# Nanobody variants against a Eubacteriales phosphopantetheine-binding protein

Target sequence: MALTIEALRALLAEACGEAEAGMPGTDLLERELLDSLALILLLEGLEDRGIELSPARLPRETFRTAESILEAVERAARESGDGISRTF

Starting nanobody (VHH): EVQLVESGGGLVQPGGSLTLSCAASGSISSGAAMAWYRQAPGKKRELVAGITSVVRIYYADSVKGRFTISRDNAKNSVYLQMNSLRAEDTAVYYCAVFSIDRDAEIHWGQGTLVTVSS

Structure prediction before any mutation:
């Protein structure tokens, strides 16, 4: 199942606890919306959708915007289709 | 290098209470979150509750109203007060520390067993 940018923005608003985090164009890191708890909740929400990211293998800048996160999600999905990706 | 030591697990009857404690040794970043996860036999590890160094708190729906997470920043410690315990709360409970100040870092404790049984 494919993750849409709209679904990701909804997840980000929930994970960050702020509606601003789900708005187009938001810089999550500069606005200080993606704290360590938001990261935990984002990863849990992605896992609920069958998507596994390993944040320790990704640069912090990956989490700057919904778009950069979606690119990482799409990359992980392509790699899972060719191989097996697991745990944090 | 952060080490996490959980304590407070044990055997308790349904309806009872337990307090779990987790102390972090070493330095943790000011932006780190501390969290409790649990894993029951045959199930995936699941997030139970999380707390930042400030006041942001998360609870899983299954524990809201029964569990309370709190943090003592001076002791680098996190606590989970578990009330109204049920058989389905039986699991190994793990403390974790998450940071994204620079690259993401995750540190896990060894786990403490909570058994809720008559």
């Amino acid at each position: 199942m494919a993750l849409t940018i709209e679904a990701l923005r909804a997840l980000l608003a929930e994970a960050c606890g702020e509606a601003e985090a789900g708005m187009p164009g938001t810089d999550l890191l500069e606005r200080e919306l993606l704290d360590s708890l938001a990261l935990i909740l984002l990863l849990e929400g992605l896992e609920d959708r069958g998507i596994e990211l390993s944040p320790a293998r990704l640069p912090r800048e990956t989490f700057r915007t919904a778009e950069s996160i979606l690119e990482a999600v799409e990359r992980a999905a392509r790699e899972s289709g060719d191989g097996i990706s697991r745990t944090f | 290098e952060v080490q996490l030591v959980e304590s407070g697990g044990g055997l308790v009857q349904p309806g009872g209470s337990l307090t779990l404690s987790c102390a972090a040794s070493g330095s943790i970043s000011s932006g780190a979150a501390m969290a409790w996860y649990r894993q029951a036999p045959g199930k995936k590890r699941e997030l139970v509750a999380g707390i930042t160094s400030v006041v942001r708190i998360y609870y899983a729906d299954s524990v809201k109203g029964r569990f309370t997470i709190s943090r003592d920043n001076a002791k680098n410690s996190v606590y989970l007060q578990m009330n109204s315990l049920r058989a389905e709360d039986t699991a190994v409970y793990y403390c974790a520390v998450f940071s994204i100040d620079r690259d993401a870092e995750i540190h896990w404790g060894q786990g403490t067993l909570v058994t809720v049984s008559s």

All structures and binding effects here are computed estimates that await experimental confirmation.

## CDR2 and neighboring loops around target L37

Design 1 makes Y58N in CDR2, which is predicted to leave the complex about as stable as before. Tyrosine and asparagine both rest against target L37 and L41, suggesting that this patch does not need an aromatic ring. The starting sequence remains the current lead.

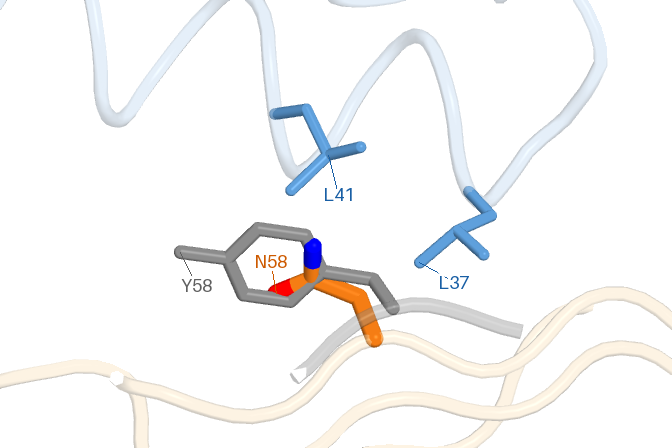
Y58N beside target L37 and L41, with the old side chain in gray, the new one in orange and target residues in blue. Here and below, any dashes link polar atoms that lie close in one sampled model; the description keeps to bonds found in a majority of the models.

Design 2 combines A35W in CDR1, Y58M in CDR2, and I100L and A104W in CDR3. Predicted binding worsens. Binder W35 reaches target I40, and W104 adds target L39, R60 and F63. However, M58 loses target L37, and L100 loses target L39 and a backbone hydrogen bond to R60. No single substitution can be blamed, and none is kept.

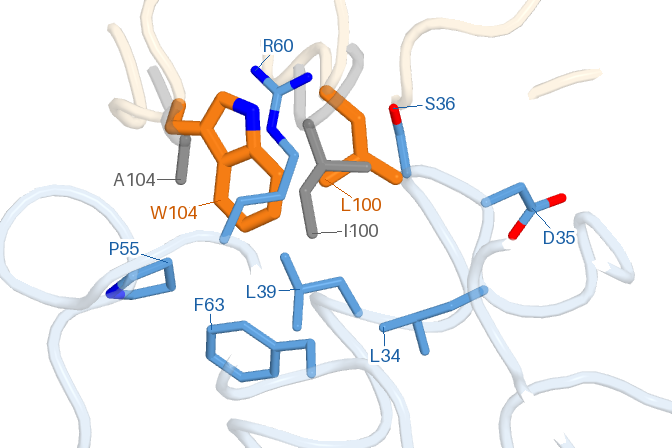
I100L and A104W with target S36, L39, P55, R60 and F63.

Design 3 makes T52L in CDR2, which in silico should raise affinity. The side chain moves from target L37 to D35. Elsewhere, binder I100 gains target L34, and D103 meets target L58 and hydrogen-bonds to the R60 backbone. Binder R56 loses its bonds to the target backbone at A15 and C16, and Y58 leaves target L37. Leucine is no obvious partner for aspartate, so the benefit may be indirect. This becomes the current lead.

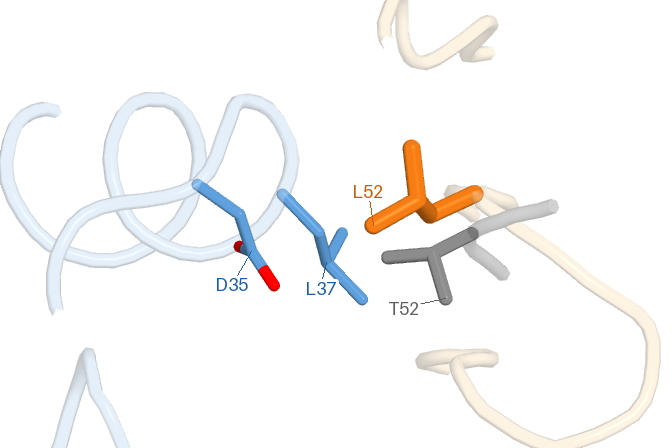
T52L with target D35 and L37.

## CDR3 near target P55

Design 4 makes I106P in CDR3, and the computed effect on binding is unfavorable. Isoleucine lies against target P55, whereas proline finds no lasting partner. Binder D103 also lets go of target L58 and R60, and I100 loses target F63. Proline restricts the backbone and may distort the loop. The current lead keeps I106.

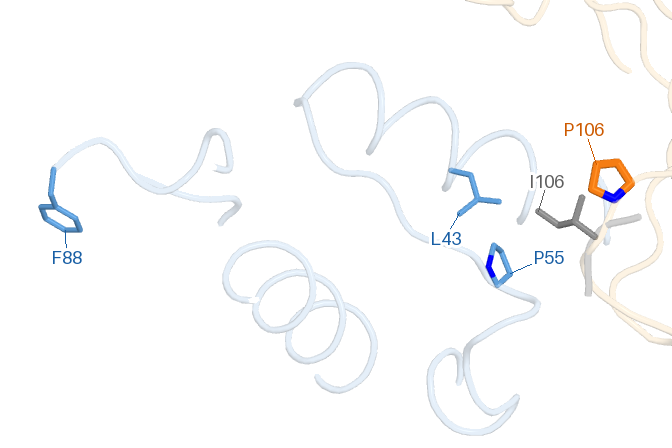
I106P with target L43, P55 and F88.

Design 5 makes A104R in CDR3, with the expected effect that binding gets stronger. Alanine touches target F63 and shares a backbone hydrogen bond with target L58. Arginine lies against target P55 and hydrogen-bonds to the backbone of both P55 and L58. A long hydrogen-bond donor plausibly suits the exposed carbonyls there. R104 joins L52 in the current lead.

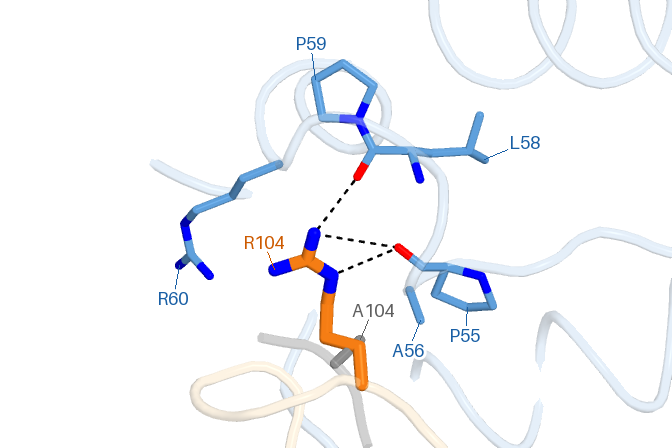
A104R with target P55, L58 and R60, the old binder overlaid on the new pose.

## The target helix from S36 to E44

Design 6 adds L52T, V55G and Y58N in CDR2 and I106F in CDR3 to the current lead, and is modelled as the stronger binder. T52 keeps target L37 but leaves D35, N58 touches target L37 as well as L41, and binder position 55 stays out of steady contact. F106 gains target I40, a reasonable hydrophobic match that I106 lacks. Binder F98 also reaches target P55, and R104 adds target R60 and F63. The credit cannot be divided, and all four substitutions carry forward.

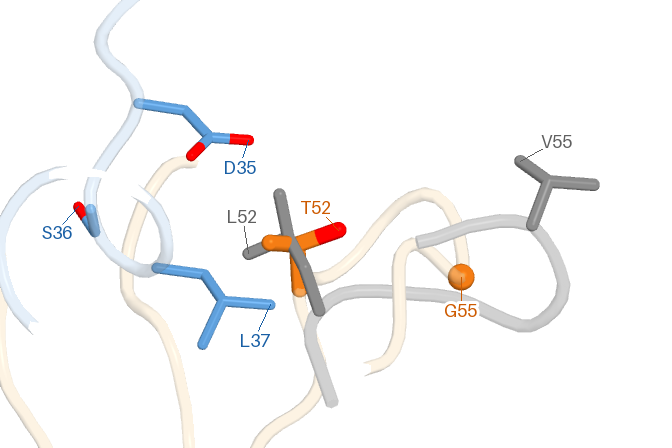
L52T and V55G with target D35, S36 and L37.

Design 7 makes T52F in CDR2, which is predicted to destabilize the complex severely. The binder shifts on the target, and F52 meets target E20 and M23 in place of L37. Binder N58 also loses L37, and F98 loses target S36 and L39. Since leucine is accepted at this position, the rigid, bulkier ring probably exceeds the available room. T52 stays.

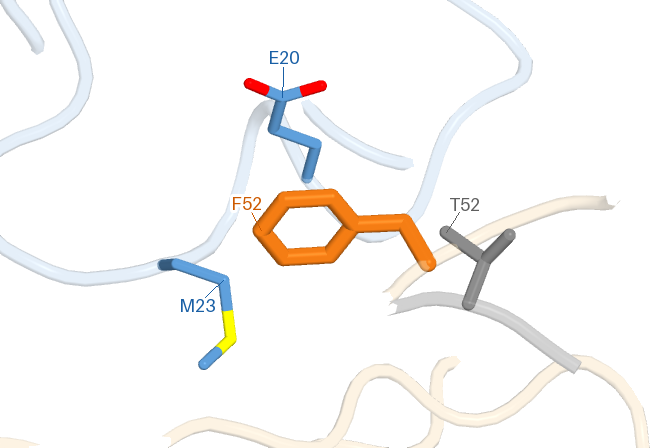
T52F with target E20 and M23, the old binder overlaid on the new pose.

Design 8 combines A33G in CDR1, R56K in CDR2, and F98L and I100F in CDR3. Computed binding worsens sharply. G33 gives up target L37 and only grazes S36, K56 retains just the salt bridge to target D35, and L98 no longer reaches target P55. F100 spreads onto target L29, R60 and F63, but that wider contact does not rescue the combination. The current lead stands.

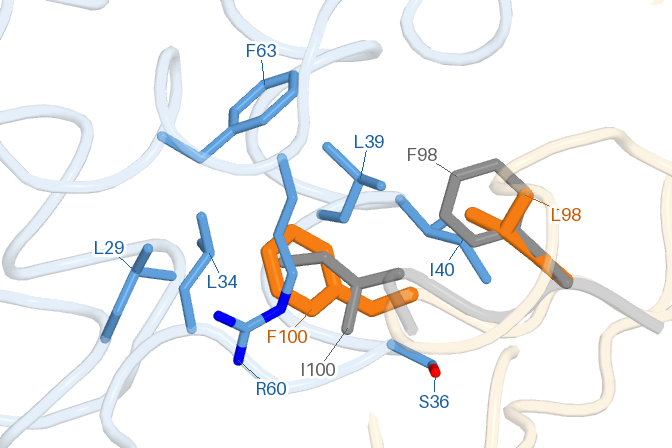
I100F and F98L with target L29, L34, L39, I40 and F63.

## Target P55 to F63 and the adjoining surface

Design 9 makes R104K in CDR3, which in silico should leave affinity about the same. Lysine keeps target P55 and F63 and the hydrogen bonds to the A56 and L58 backbone, while losing the bond to P55 and the contact with R60. Another long, positive donor seems able to do much the same job. The current lead retains R104.

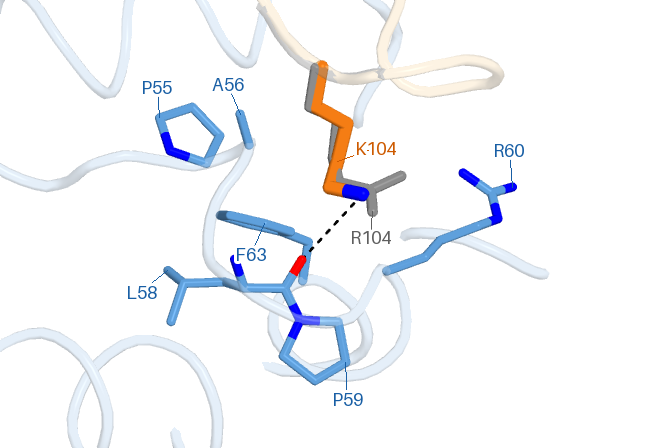
R104K with target P55, A56, L58 and F63.

Design 10 combines G50A and N58H in CDR2 with S99I and R104T in CDR3, and the predicted effect is strongly unfavorable. Binder positions 50 and 99 make only glancing contact before and after. T104 still bonds to the target backbone at P55 and L58, but no longer lies against P55 or R60. Binder H58 and A33 both lose target L37, and R56 loses its bond to target A15. These scattered losses single out no one substitution, and the set is dropped.

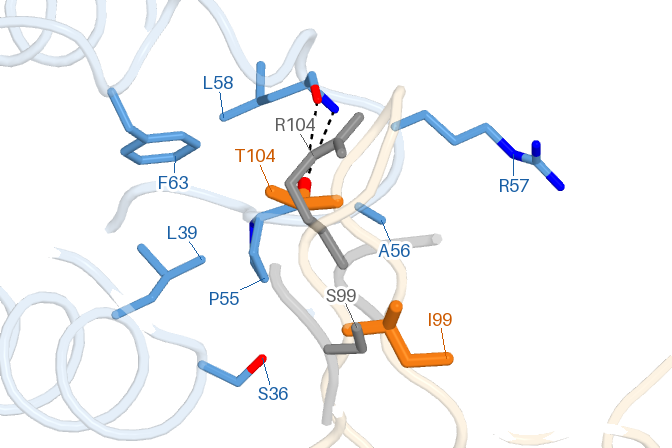
R104T and S99I with target S36, L39, P55, L58 and F63.

Design 11 makes I100D in CDR3, and binding is expected to get weaker. Aspartate keeps target S36 and L39 and forms a salt bridge with R60, but loses L34. Meanwhile, binder D101 loses its own bridge to target R60, and R104 sits close to that like charge. The design apparently swaps one ion pair for another while placing a charge on a largely hydrophobic patch. I100 stays.

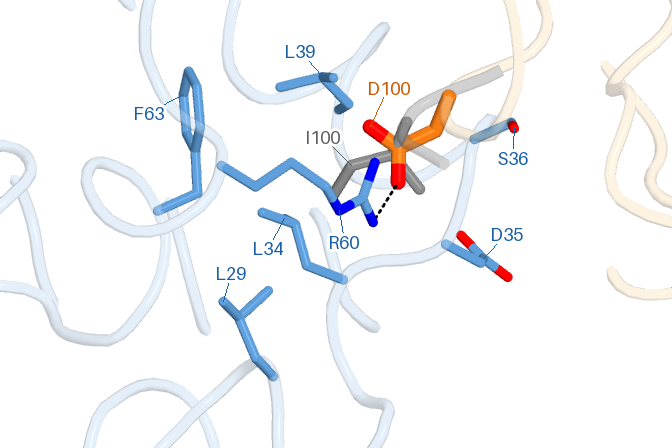
I100D with target L34, S36, L39 and R60.

## The loops around target D35, S36 and I40

Design 12 adds G31N and A33V in CDR1, I57L in CDR2 and F98V in CDR3 to the current lead, and is predicted to be the weaker binder. N31 preserves the backbone hydrogen bond to target S36, V33 adds target I40, and binder position 57 remains marginal. V98 holds target I40 and meets F88 but loses S36, L39 and P55, while binder R104 loses target R60 and F63. Removing the ring is a plausible cause, though it is not isolated here. Nothing is kept.

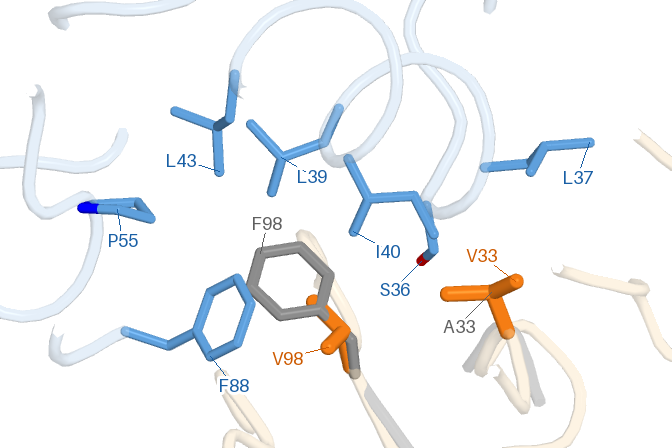
F98V and A33V with target S36, L37, L39, I40, P55 and F88.

Design 13 combines A32S in CDR1, T52S in CDR2, and I100L and F106V in CDR3, which together destabilize the modelled complex. Both serines keep their predecessors' contacts. L100 retains its backbone bond to target S36 but no longer nestles against L34, S36 and L39, and V106 trades target I40 for F88. Poorer hydrophobic fit in CDR3 may explain the combined result. The current lead is unchanged.

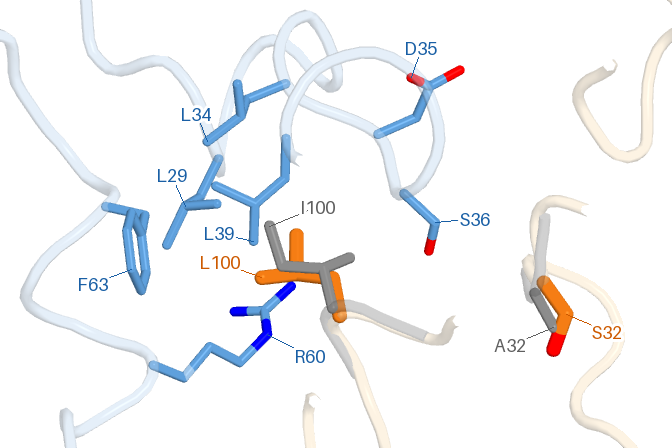
I100L and A32S with target L34, S36 and L39.

Design 14 makes R56K alone in CDR2, and predicted binding holds. Lysine keeps the salt bridge with target D35 and the contact with L37, but drops the hydrogen bond to the A15 backbone. That bond appears dispensable, and R56K alone is unlikely to explain design 8. The current lead retains R56.

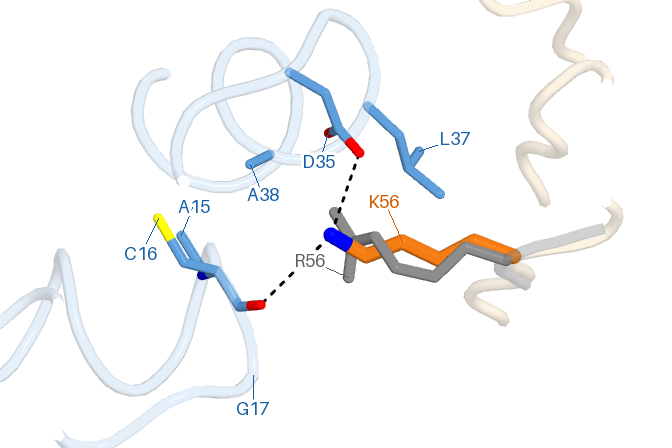
R56K with target A15, D35 and L37.

## CDR3 across target L39, P55 and F63

Design 15 makes F98Y in CDR3, which in silico should lower affinity. Tyrosine keeps target L39 and I40 but loses S36 and P55. Binder R104 also loses target R60, F63 and its backbone bond with A56. The added hydroxyl may fit this mostly nonpolar site poorly and displace the loop. F98 stays.

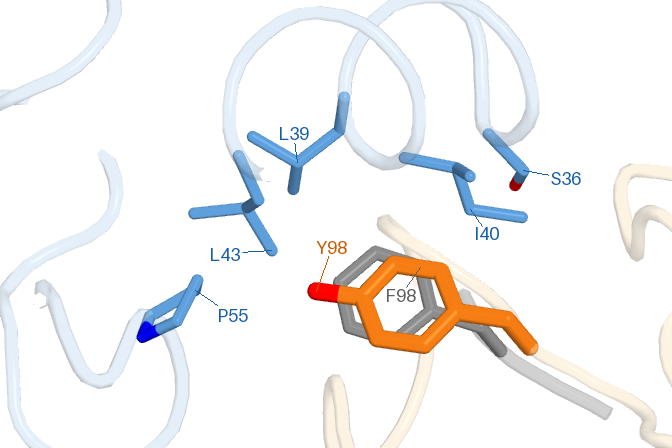
F98Y with target S36, L39, I40 and P55.

Design 16 makes R104A in CDR3, and the computed effect is strongly unfavorable. Alanine touches only target P55, giving up R60, F63 and the hydrogen bonds to the P55, A56 and L58 backbone. Together with designs 5 and 9, this suggests that reach and hydrogen bonding matter here. R104 stays.

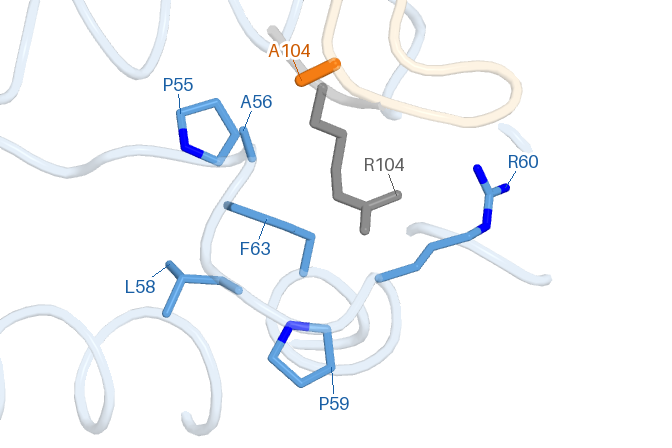
R104A with target P55, A56, L58, R60 and F63.

## The whole interface

The best overall is design 6, which differs from the start by V55G, Y58N, A104R and I106F. It is predicted to bind far better than the starting nanobody, and its interface is modelled with confidence.

Final sequence: EVQLVESGGGLVQPGGSLTLSCAASGSISSGAAMAWYRQAPGKKRELVAGITSVGRINYADSVKGRFTISRDNAKNSVYLQMNSLRAEDTAVYYCAVFSIDRDREFHWGQGTLVTVSS

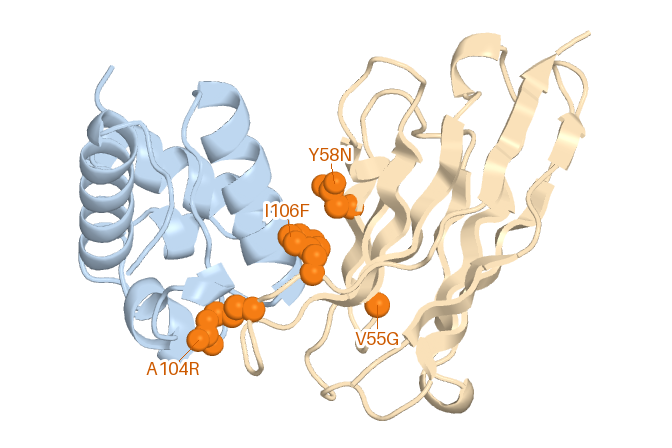
The final complex, with the target in pale blue, the binder in pale orange and side chains that differ from the start as orange spheres.

The predictions favor a CDR3 that combines hydrophobic contact with hydrogen bonds to the target backbone. Binder position 104 does best with arginine or lysine, reaching target P55 to F63. Phenylalanine at 98 covers target L39, I40 and P55, and isoleucine at 100 fits target L34, S36 and L39. Binder F106 on target I40 also looks useful, though its support comes only from combined substitutions.

In CDR2, either arginine or lysine at 56 pairs with target D35, position 52 accepts threonine or leucine, and position 58 accepts tyrosine or asparagine. In CDR1, G31 and A33 sit against target S36 and L37, but neither is varied alone.

The predictions argue against phenylalanine at binder position 52, tyrosine at 98, aspartate at 100, alanine at 104 and proline at 106. They favor preserving the fit around target L37 and P55 over adding contacts at its expense.